User: The target is 2-amino-4-hydroxy-6-hydroxymethyldihydropteridine diphosphokinase, a folate biosynthesis enzyme, from a Poribacteria bacterium. The binder is an antibody Fv.

Target sequence: MVRPNQEPVYIGLGSNVGDRQLHIDHALDLLAEIVTIRMISSIYETDPVGYKMQAPFLNGVVEIRTMISPHDLFRKLQEIEIEVGRQPRFRWGPREIDLDILIYGDRIIDTPNLTIPHPEIHQRGFVLIPLCEIAANIIHPVLQKEIQYFRCSEPMQIKRVG

Starting design: VH: QVQLVQSGAEVKKPGSSVKVSCKASGYDFLFSYMHWVRQAPGQGLEWMGEIDPYDGGTDYNQRFKGRVTITADESTSTAYMELSSLRSEDTAVYYCARSPKQHRNVIDIWGQGTLVTVSS VL: DIVMTQTPLSLSVTPGQPASISCRSSQSLLDARGRNLLHWYLQKPGQSPQLLIYEASNRASGVPDRFSGSGSGTDFTLKISRVEAEDVGVYYCMQFLQPPATFGQGTKLEIK

Predicted starting complex, target first:
């Protein structure tokens, strides 16, 4: 029996409340139970913009392999976010972990619940810098450019911390 | 095709309650937020509150002082908004509207609206 | 609550001419990630609102490229490069940086 091909998938990770690294580690542990993790970027810290009383974000990108469909993966990521963030919070406050599907192979999905590639990859240094670290040669399926040709450095204060 | 289909127009007396339904189709009901927004005749738009159908969690505009209750029924993909202790200034078109969880802060799809008239 | 102020409240435009609508918020609409949580809606006569522009500058699916949004922080602009008859209606800006979501007063666009 021939196994189906597993596409490279890139997941963004972010946290700006509590023990941010612990939340990222917890999310990665839960993710590893359902997919194969291939590569994890360095962790970057960015200053918050706008609301100055929030903690800085920790951000990273993970490359995974999976046979889980894009929609089912989105649901499972939401379940992981809930599991990591089990403490009561303001519904509109910071979350313990944010998990985003950035790229799912060469697929283009534009459905009411899910847009892949993530529509703001090319606009966000906190995504681009860790994504460039581990996926420089991946082609953005919509914009048809390698990741390395976007802005992989930012004037914003972004520093590697792990 | 994404659709939000609301219940029909209602005429109510002051002091009573109204419950408006909003049936969703064409997307995964549990992975979007549902909002309610009203528009008095000739006026602008006023956000009333939201529900996450996944866990039933709600957030309400304090202007309604506990008069609004938003619920969701997963089995029918239907959200409800109940407004109690109605006053004549509650006469408005009531819209349901959703935001996808990938973009919580963006309300992208609206129902057709339900006119609620409060008169003595 | 964040107050949204639109100007002008009314526009009368000859077809084919540009139009510009301003929206000002009482506080910055930048979130912690640098997104401007300001959106534009069109409510055509007898219809419900429809999304035109999200996060200040992104066109929603199916919106013609004659619509563009710009601005950051507290000052935002919606531009229509060439107004067409189908563009008539009331334009609203909305912030959803934080609840309650709040709307501008609306700008009514009419054709001369």
């Amino acid at each position: 029996m021939v196994r189906p091909n597993q596409e490279p998938v890139y997941i963004g990770l972010g946290s700006n409340v509590g023990d941010r690294q612990l939340h990222i580690d917890h999310a990665l542990d839960l993710l590893a139970e359902i997919v194969t993790i291939r590569m994890i970027s360095s962790i970057y810290e960015t200053d918050p913009v706008g609301y100055k009383m929030q903690a800085p974000f920790l951000n990273g990108v993970v490359e995974i392999r999976t046979m889980i469909s894009p929609h089912d993966l989105f649901r499972k990521l939401q379940e992981i976010e809930i599991e990591v963030g089990r403490q009561p919070r303001f519904r509109w406050g910071p979350r313990e972990i944010d998990l985003d599907i950035l790229i799912y192979g060469d697929r283009i999905i534009d459905t009411p619940n899910l847009t892949i590639p993530h529509p703001e990859i090319h606009q966000r240094g906190f995504v681009l810098i860790p994504l460039c670290e581990i996926a420089a040669n991946i082609i953005h399926p919509v914009l048809q450019k390698e990741i390395q040709y976007f802005r992989c450095s930012e004037p914003m204060q972004i520093k590697r911390v792990g | 095709q994404v659709q939000l289909v609301q219940s029909g127009a209602e005429v109510k007396k002051p002091g009573s309650s109204v419950k408006v339904s909003c049936k969703a189709s064409g997307y995964d009901f549990l992975f979007s937020y549902m909002h309610w927004v009203r528009q008095a005749p000739g006026q602008g738009l006023e956000w009333m509150g939201e529900i996450d159908p996944y866990d039933g969690g709600t957030d309400y505009n304090q202007r309604f002082k506990g008069r609004v209750t938003i619920t969701a029924d997963e089995s029918t993909s239907t959200a409800y908004m109940e407004l109690s202790s109605l006053r004549s200034e509650d006469t408005a078109v009531y819209y349901c509207a959703r935001s996808p969880k990938q973009h919580r802060n963006v309300i992208d799809i609206w129902g057709q609206g339900t006119l609620v008239t409060v008169s003595s | 609550d964040i107050v949204m102020t639109q100007t002008p409240l009314s526009l009368s435009v000859t077809p084919g001419q540009p139009a510009s609508i301003s929206c000002r918020s009482s506080q910055s609409l930048l979130d912690a990630r640098g997104r401007n949580l300001l959106h534009w809606y069109l409510q055509k006569p007898g219809q419900s609102p429809q999304l035109l522009i999200y996060e200040a500058s992104n066109r929603a699916s199916g919106v013609p490229d004659r619509f563009s949004g710009s601005g950051s922080g507290t000052d935002f602009t919606l531009k229509i490069s060439r107004v067409e008859a189908e563009d008539v209606g009331v334009y609203y800006c909305m912030q959803f940086l934080q609840p309650p979501a709040t709307f501008g007063q609306g700008t009514k666009l009419e054709i001369k």

Where is the site?

Model: It spans a helix bearing Arg75 and Ile82, loops bearing Arg91, Trp92 and Asn113, and a patch around Phe57 and Phe126. Target residues have no prefix, while H: and L: mark the antibody's heavy and light chains, each numbered sequentially. All structures are models, and every effect on binding comes from computation rather than experiment.

User: What does L:E55Y do to the starting design?

Model: L:Glu55, in CDR-L2, lies near Glu120, another negative residue. Tyrosine is predicted to be harmful, so the start remains the current lead. The variant cannot be placed reliably, leaving it unclear why removing an apparent repulsion fails to help.

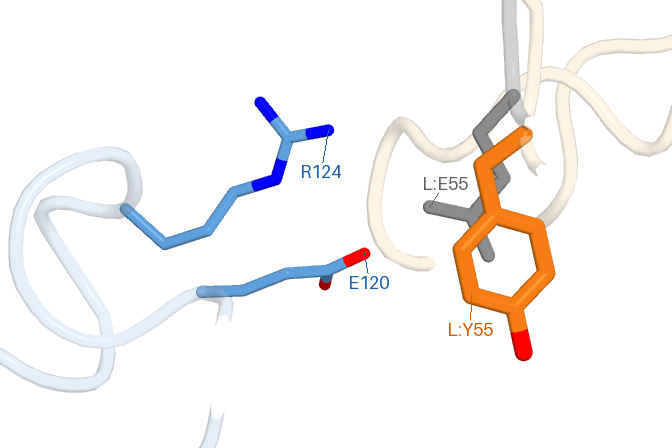
L:E55Y is shown near Glu120 and Arg124, with the old side chain gray, the new one orange and target residues blue. The close-ups each come from a single predicted structure, whose polar contacts are dashed; only those that persist from model to model count as bonds in the text.

User: What about L:R33K?

Model: L:Arg33, in CDR-L1, rests against Phe57 and Phe126, hydrogen-bonds to Asn59 and forms a salt bridge with Asp98. The substitution is predicted to be harmless, but is not kept. Lysine retains both aromatic contacts and the salt bridge, suggesting that the Asn59 bond is dispensable here.

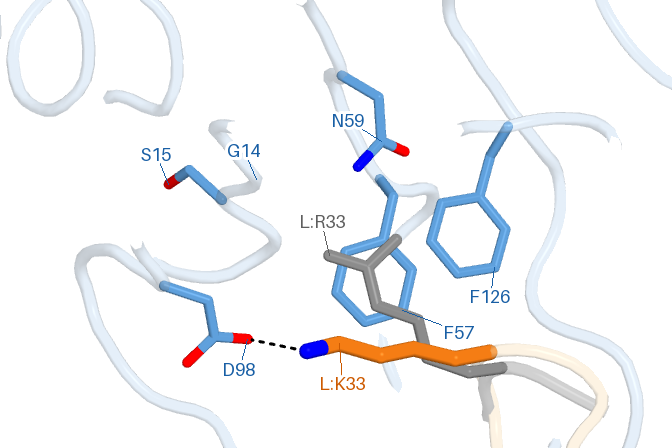
L:R33K is shown with Phe57, Asn59, Asp98 and Phe126.

User: How does H:D52A/L:R35Y fare?

Model: H:Asp52, in CDR-H2, makes a salt bridge with Arg91, while L:Arg35, in CDR-L1, sits near the similarly charged Arg124. The pair brings a predicted loss and is dropped. Alanine cannot keep the bridge, but without a dependable structure or separate variants, neither substitution can take the blame.

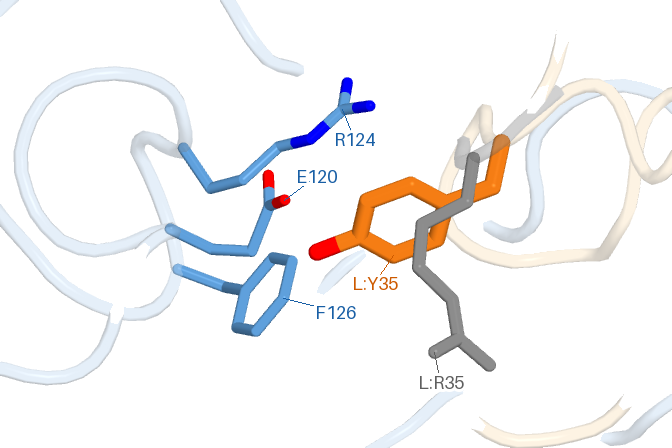
L:R35Y is shown with Glu120, Arg124 and Phe126.

User: And L:D31V?

Model: L:Asp31, in CDR-L1, only grazes Val49 and Gly50. Valine is expected to reduce affinity sharply and is rejected. No trustworthy pose emerges, and such faint contacts do not explain the effect. The aspartate may help shape its own loop.

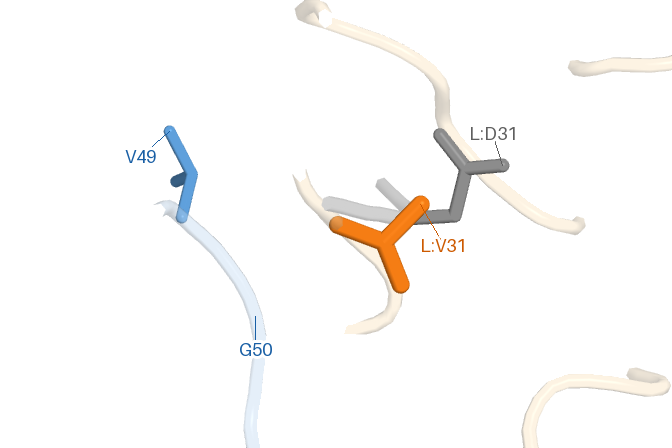
L:D31V is shown beside Val49 and Gly50.

User: What happens with L:R35K?

Model: This replaces the arginine near Arg124 while keeping its charge. It is predicted to be harmful, so the current lead stands. The modelled placement is uncertain, but positive charge alone seems insufficient to replace whatever arginine supplies.

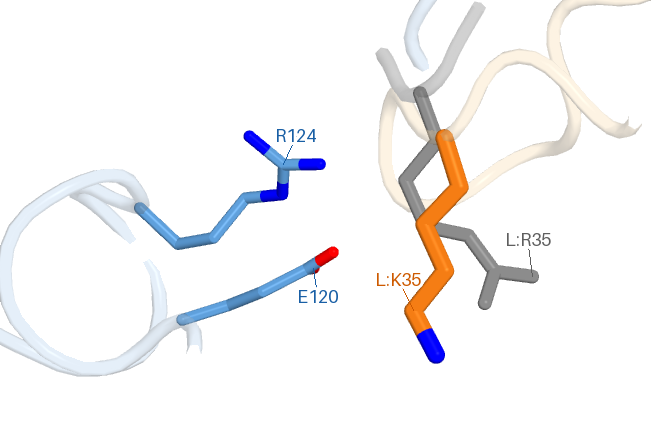
L:R35K is shown with Glu120 and Arg124.

User: What comes of H:D52A/L:D31N?

Model: This step removes the aspartate paired with Arg91 and the one skimming Val49 and Gly50. The result is a predicted loss, and both aspartates stay. Asparagine is close to aspartate in shape, but with two changes and no reliable pose, its own effect is unknown.

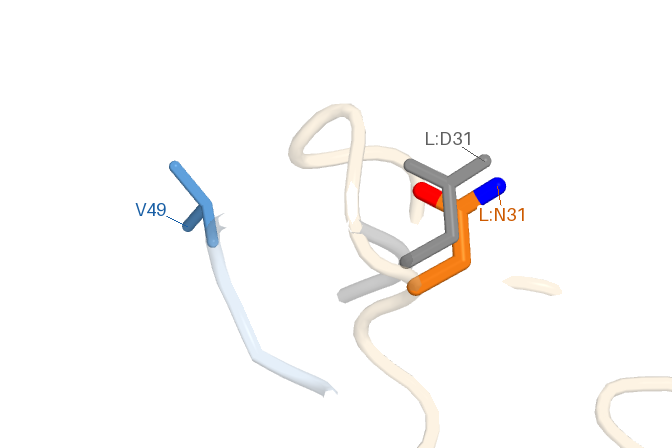
L:D31N is shown next to Val49.

User: How about H:F31L?

Model: H:Phe31, in CDR-H1, lies against Arg75 and Gln78 and has a backbone hydrogen bond to Asn113. Leucine gives a large predicted gain, and this variant becomes the current lead.

It keeps that bond and nestles against Phe74, Arg75 and Asn113. A smaller, branched side chain probably fits between helix and loop better than a flat ring. Elsewhere, L:Arg33 trades its Asp98 salt bridge for a backbone hydrogen bond with Arg124.

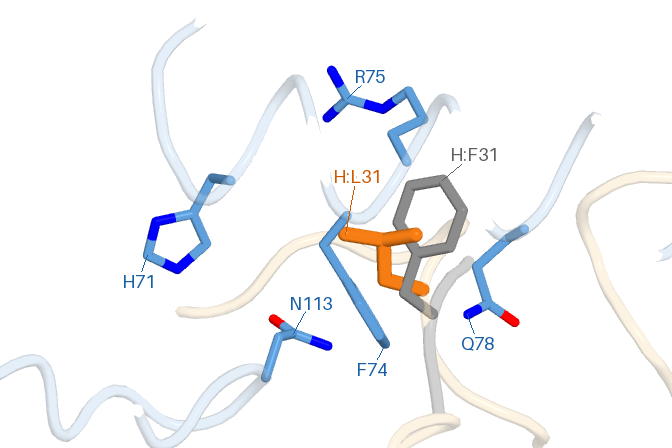
H:F31L is shown with Phe74, Arg75, Gln78 and Asn113.

User: What does L:A32S do on that background?

Model: L:Ala32, in CDR-L1, touches Pro48, Tyr51 and Phe57, and its backbone hydrogen-bonds to that of Val49. Predicted affinity is essentially unchanged, so alanine stays. Serine preserves the backbone bond and the Phe57 contact, which may be what matters here.

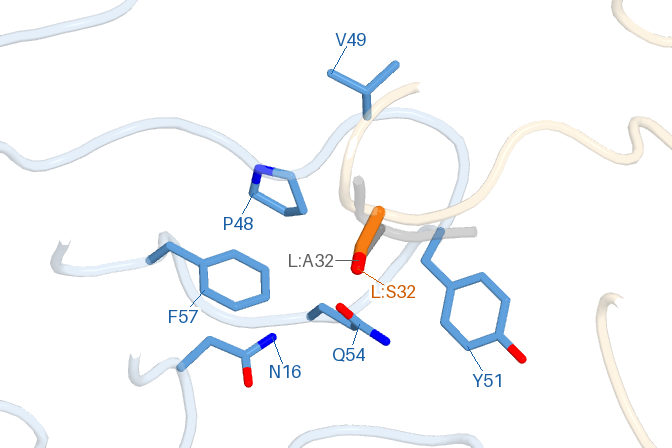
L:A32S is shown with Pro48, Val49, Tyr51 and Phe57.

User: And H:T58S/L:L30V?

Model: H:Thr58, in CDR-H2, brushes Arg91, and L:Leu30, in CDR-L1, leans on Gly50. The pair is predicted to be harmless and is not carried forward. Serine has no persistent target contact and valine still reaches Gly50, so trimming both side chains appears to sacrifice little.

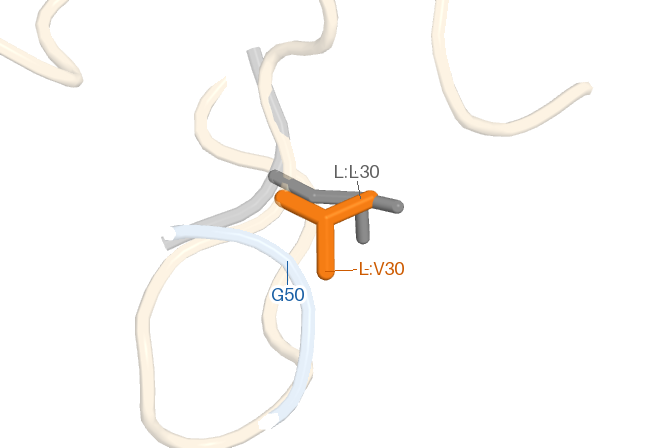
L:L30V is shown beside Gly50.

User: What is the effect of H:D52W?

Model: H:Asp52 still forms its salt bridge with Arg91. Tryptophan is predicted to be very harmful and is discarded.

The ring meets Gln78 and Ile82, H:Leu30 reaches Arg75 and H:Lys101 pairs with Glu81, while L:Arg33 loses its Arg124 bond. The new contacts apparently cannot make up for replacing a small acidic residue with a bulky one.

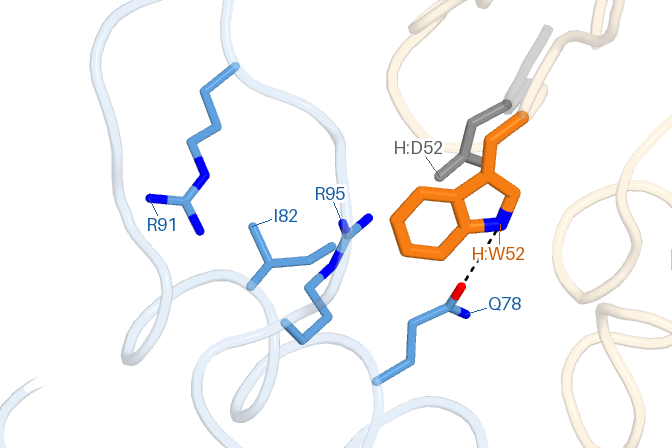
H:D52W is shown with Gln78, Ile82, Arg91 and Arg95.

User: How does H:H103N/L:F96D turn out?

Model: H:His103, in CDR-H3, just reaches Pro119, and L:Phe96, in CDR-L3, sits against Trp92. Together the substitutions cause a large predicted loss, and neither is kept.

Asparagine contacts Thr115 and His118 and hydrogen-bonds to the Thr115 backbone. Aspartate stays against Trp92, adding a backbone hydrogen bond to it and a salt bridge to Arg91. However, H:Leu31 and H:Ser32 lose their Asn113 bonds, and H:Gln102 leaves Leu114. Those losses, or the cost of burying a charge beside Trp92, may outweigh the new bonds.

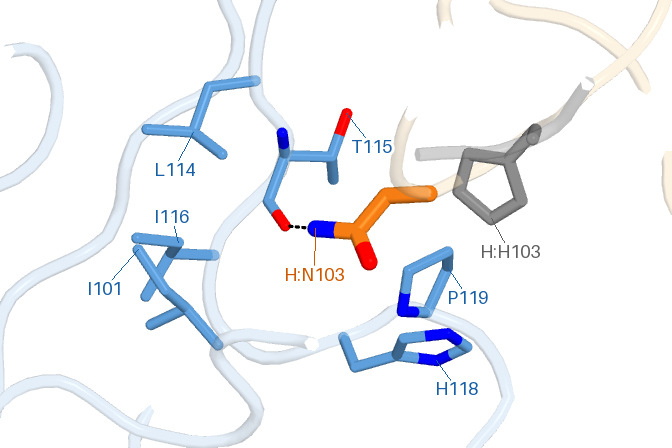
H:H103N is shown with Thr115, His118 and Pro119, with the old binder laid onto the new pose.

User: What about H:Y54L?

Model: H:Tyr54, in CDR-H2, lies along Glu79 and Ile82 of the helix. Leucine is expected to enhance affinity and joins the current lead.

It contacts Gln78 and Ile82. Nearby, H:Asp28 and H:Leu31 engage His71 and H:Leu30 meets Arg75, although H:Leu31 and H:Ser32 lose their Asn113 bonds and H:Tyr27 leaves Pro112. The compact side chain may let the heavy chain settle more closely against the helix.

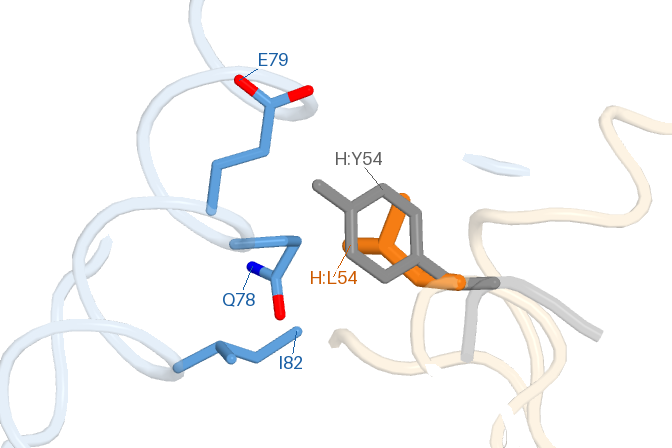
H:Y54L is shown with Gln78, Glu79 and Ile82.

User: What does H:S99T/L:L30V do?

Model: H:Ser99, in CDR-H3, has no lasting contact with the target, and L:Leu30 rests on Gly50. This step is predicted to be helpful, and both substitutions enter the current lead.

Threonine only grazes Arg91, as valine does Val49. Meanwhile, H:Tyr33 and H:Glu50 close in on Arg91, and H:Trp47 on Trp92, so the benefit may be indirect. The valine also appears in the earlier neutral pair, but on another background, so neither substitution can be credited alone.

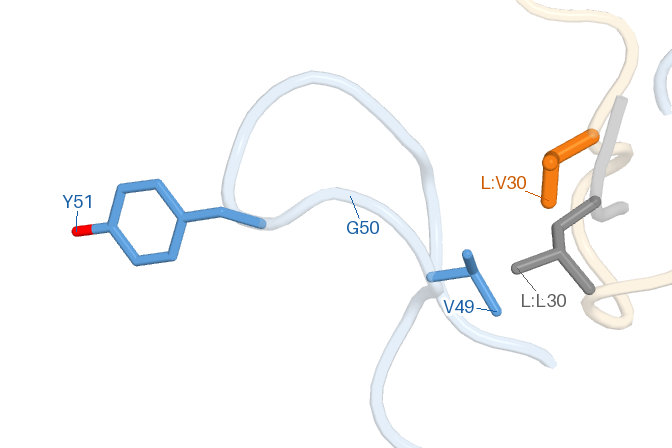
L:L30V is shown with Val49, Gly50 and Tyr51.

User: And H:D52I?

Model: In the current lead, H:Asp52 no longer pairs with Arg91 and only brushes Ile82. Isoleucine is expected to reduce affinity greatly and is rejected.

It makes marginal contact with Arg89, and L:Pro99 loses touch with Phe90. These small changes hardly explain the effect. Since every variant replacing this aspartate fares worse, its size or polarity may matter beyond any salt bridge.

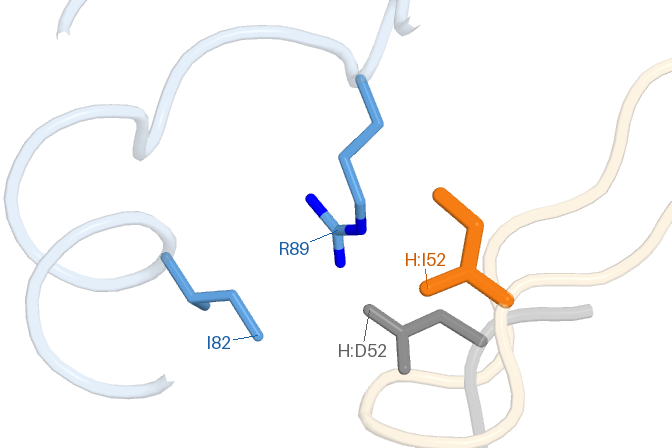
H:D52I is shown with Ile82 and Arg89.

User: What happens with L:R33K/L:F96D?

Model: L:Arg33 contacts Phe57 and Phe126 and hydrogen-bonds to Asn59, while L:Phe96 lies against Trp92. The combination is a predicted loss and is set aside.

Lysine keeps Phe57, pairs with Asp98 and makes a backbone hydrogen bond with Arg124, but gives up Phe126 and Asn59. Aspartate touches Trp92 and pairs with Arg91, which loses its packing with H:Glu50 and its backbone bond with H:Arg104. Lysine alone is neutral on the starting design and both pairs containing L:F96D fare worse, so suspicion falls on the aspartate, though no variant isolates it.

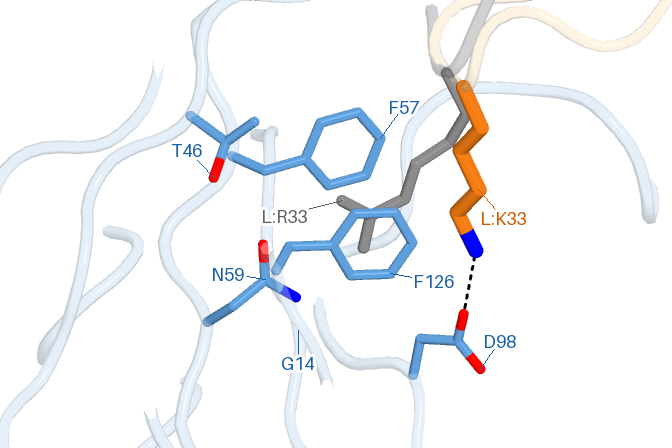
L:R33K is shown with Phe57, Asn59, Asp98 and Phe126.

User: Which design is best overall?

Model: The one carrying H:F31L/H:Y54L/H:S99T/L:L30V, which shows a large predicted gain over the start and has a confidently modelled interface.

Its sequence: VH: QVQLVQSGAEVKKPGSSVKVSCKASGYDFLLSYMHWVRQAPGQGLEWMGEIDPLDGGTDYNQRFKGRVTITADESTSTAYMELSSLRSEDTAVYYCARTPKQHRNVIDIWGQGTLVTVSS VL: DIVMTQTPLSLSVTPGQPASISCRSSQSLVDARGRNLLHWYLQKPGQSPQLLIYEASNRASGVPDRFSGSGSGTDFTLKISRVEAEDVGVYYCMQFLQPPATFGQGTKLEIK

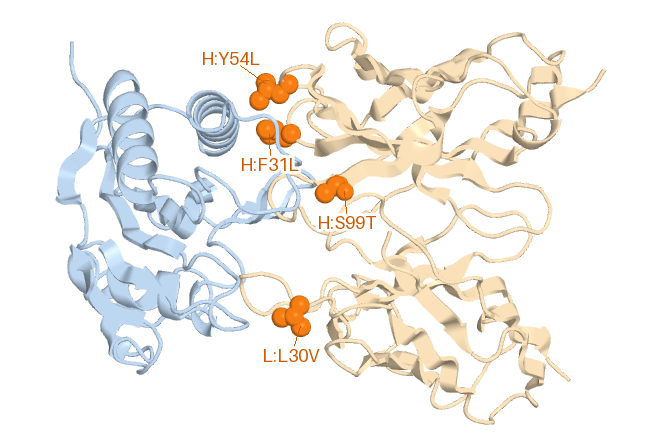
The whole final complex is shown with the target pale blue, the binder pale orange and side chains that differ from the start as orange spheres.

User: What does this target want from a binder?

Model: Along the helix from Phe74 to Ile82, the predictions favor leucine over the original aromatic rings, as H:Leu31 and H:Leu54 each show individually. Beside them, the acidic H:Asp28 pairs with Arg75.

Around Trp92, they favor a largely hydrophobic enclosure that includes H:Trp47, L:Phe96 and L:Pro99, with H:Glu50 bonding to both Trp92 and Arg91. H:Arg104 supplies positive charge for Glu81 and Asp98. Against Phe57 and Phe126, a long basic side chain such as L:Arg33 fits. H:Thr99 and L:Val30 are favored as a pair.

The predictions argue against hydrophobic replacements for H:Asp52 or L:Asp31, against L:E55Y and L:R35K, and probably against an acid in place of L:Phe96. At this site, neither a faint contact nor a nearby like charge means that a residue can be replaced without a predicted cost.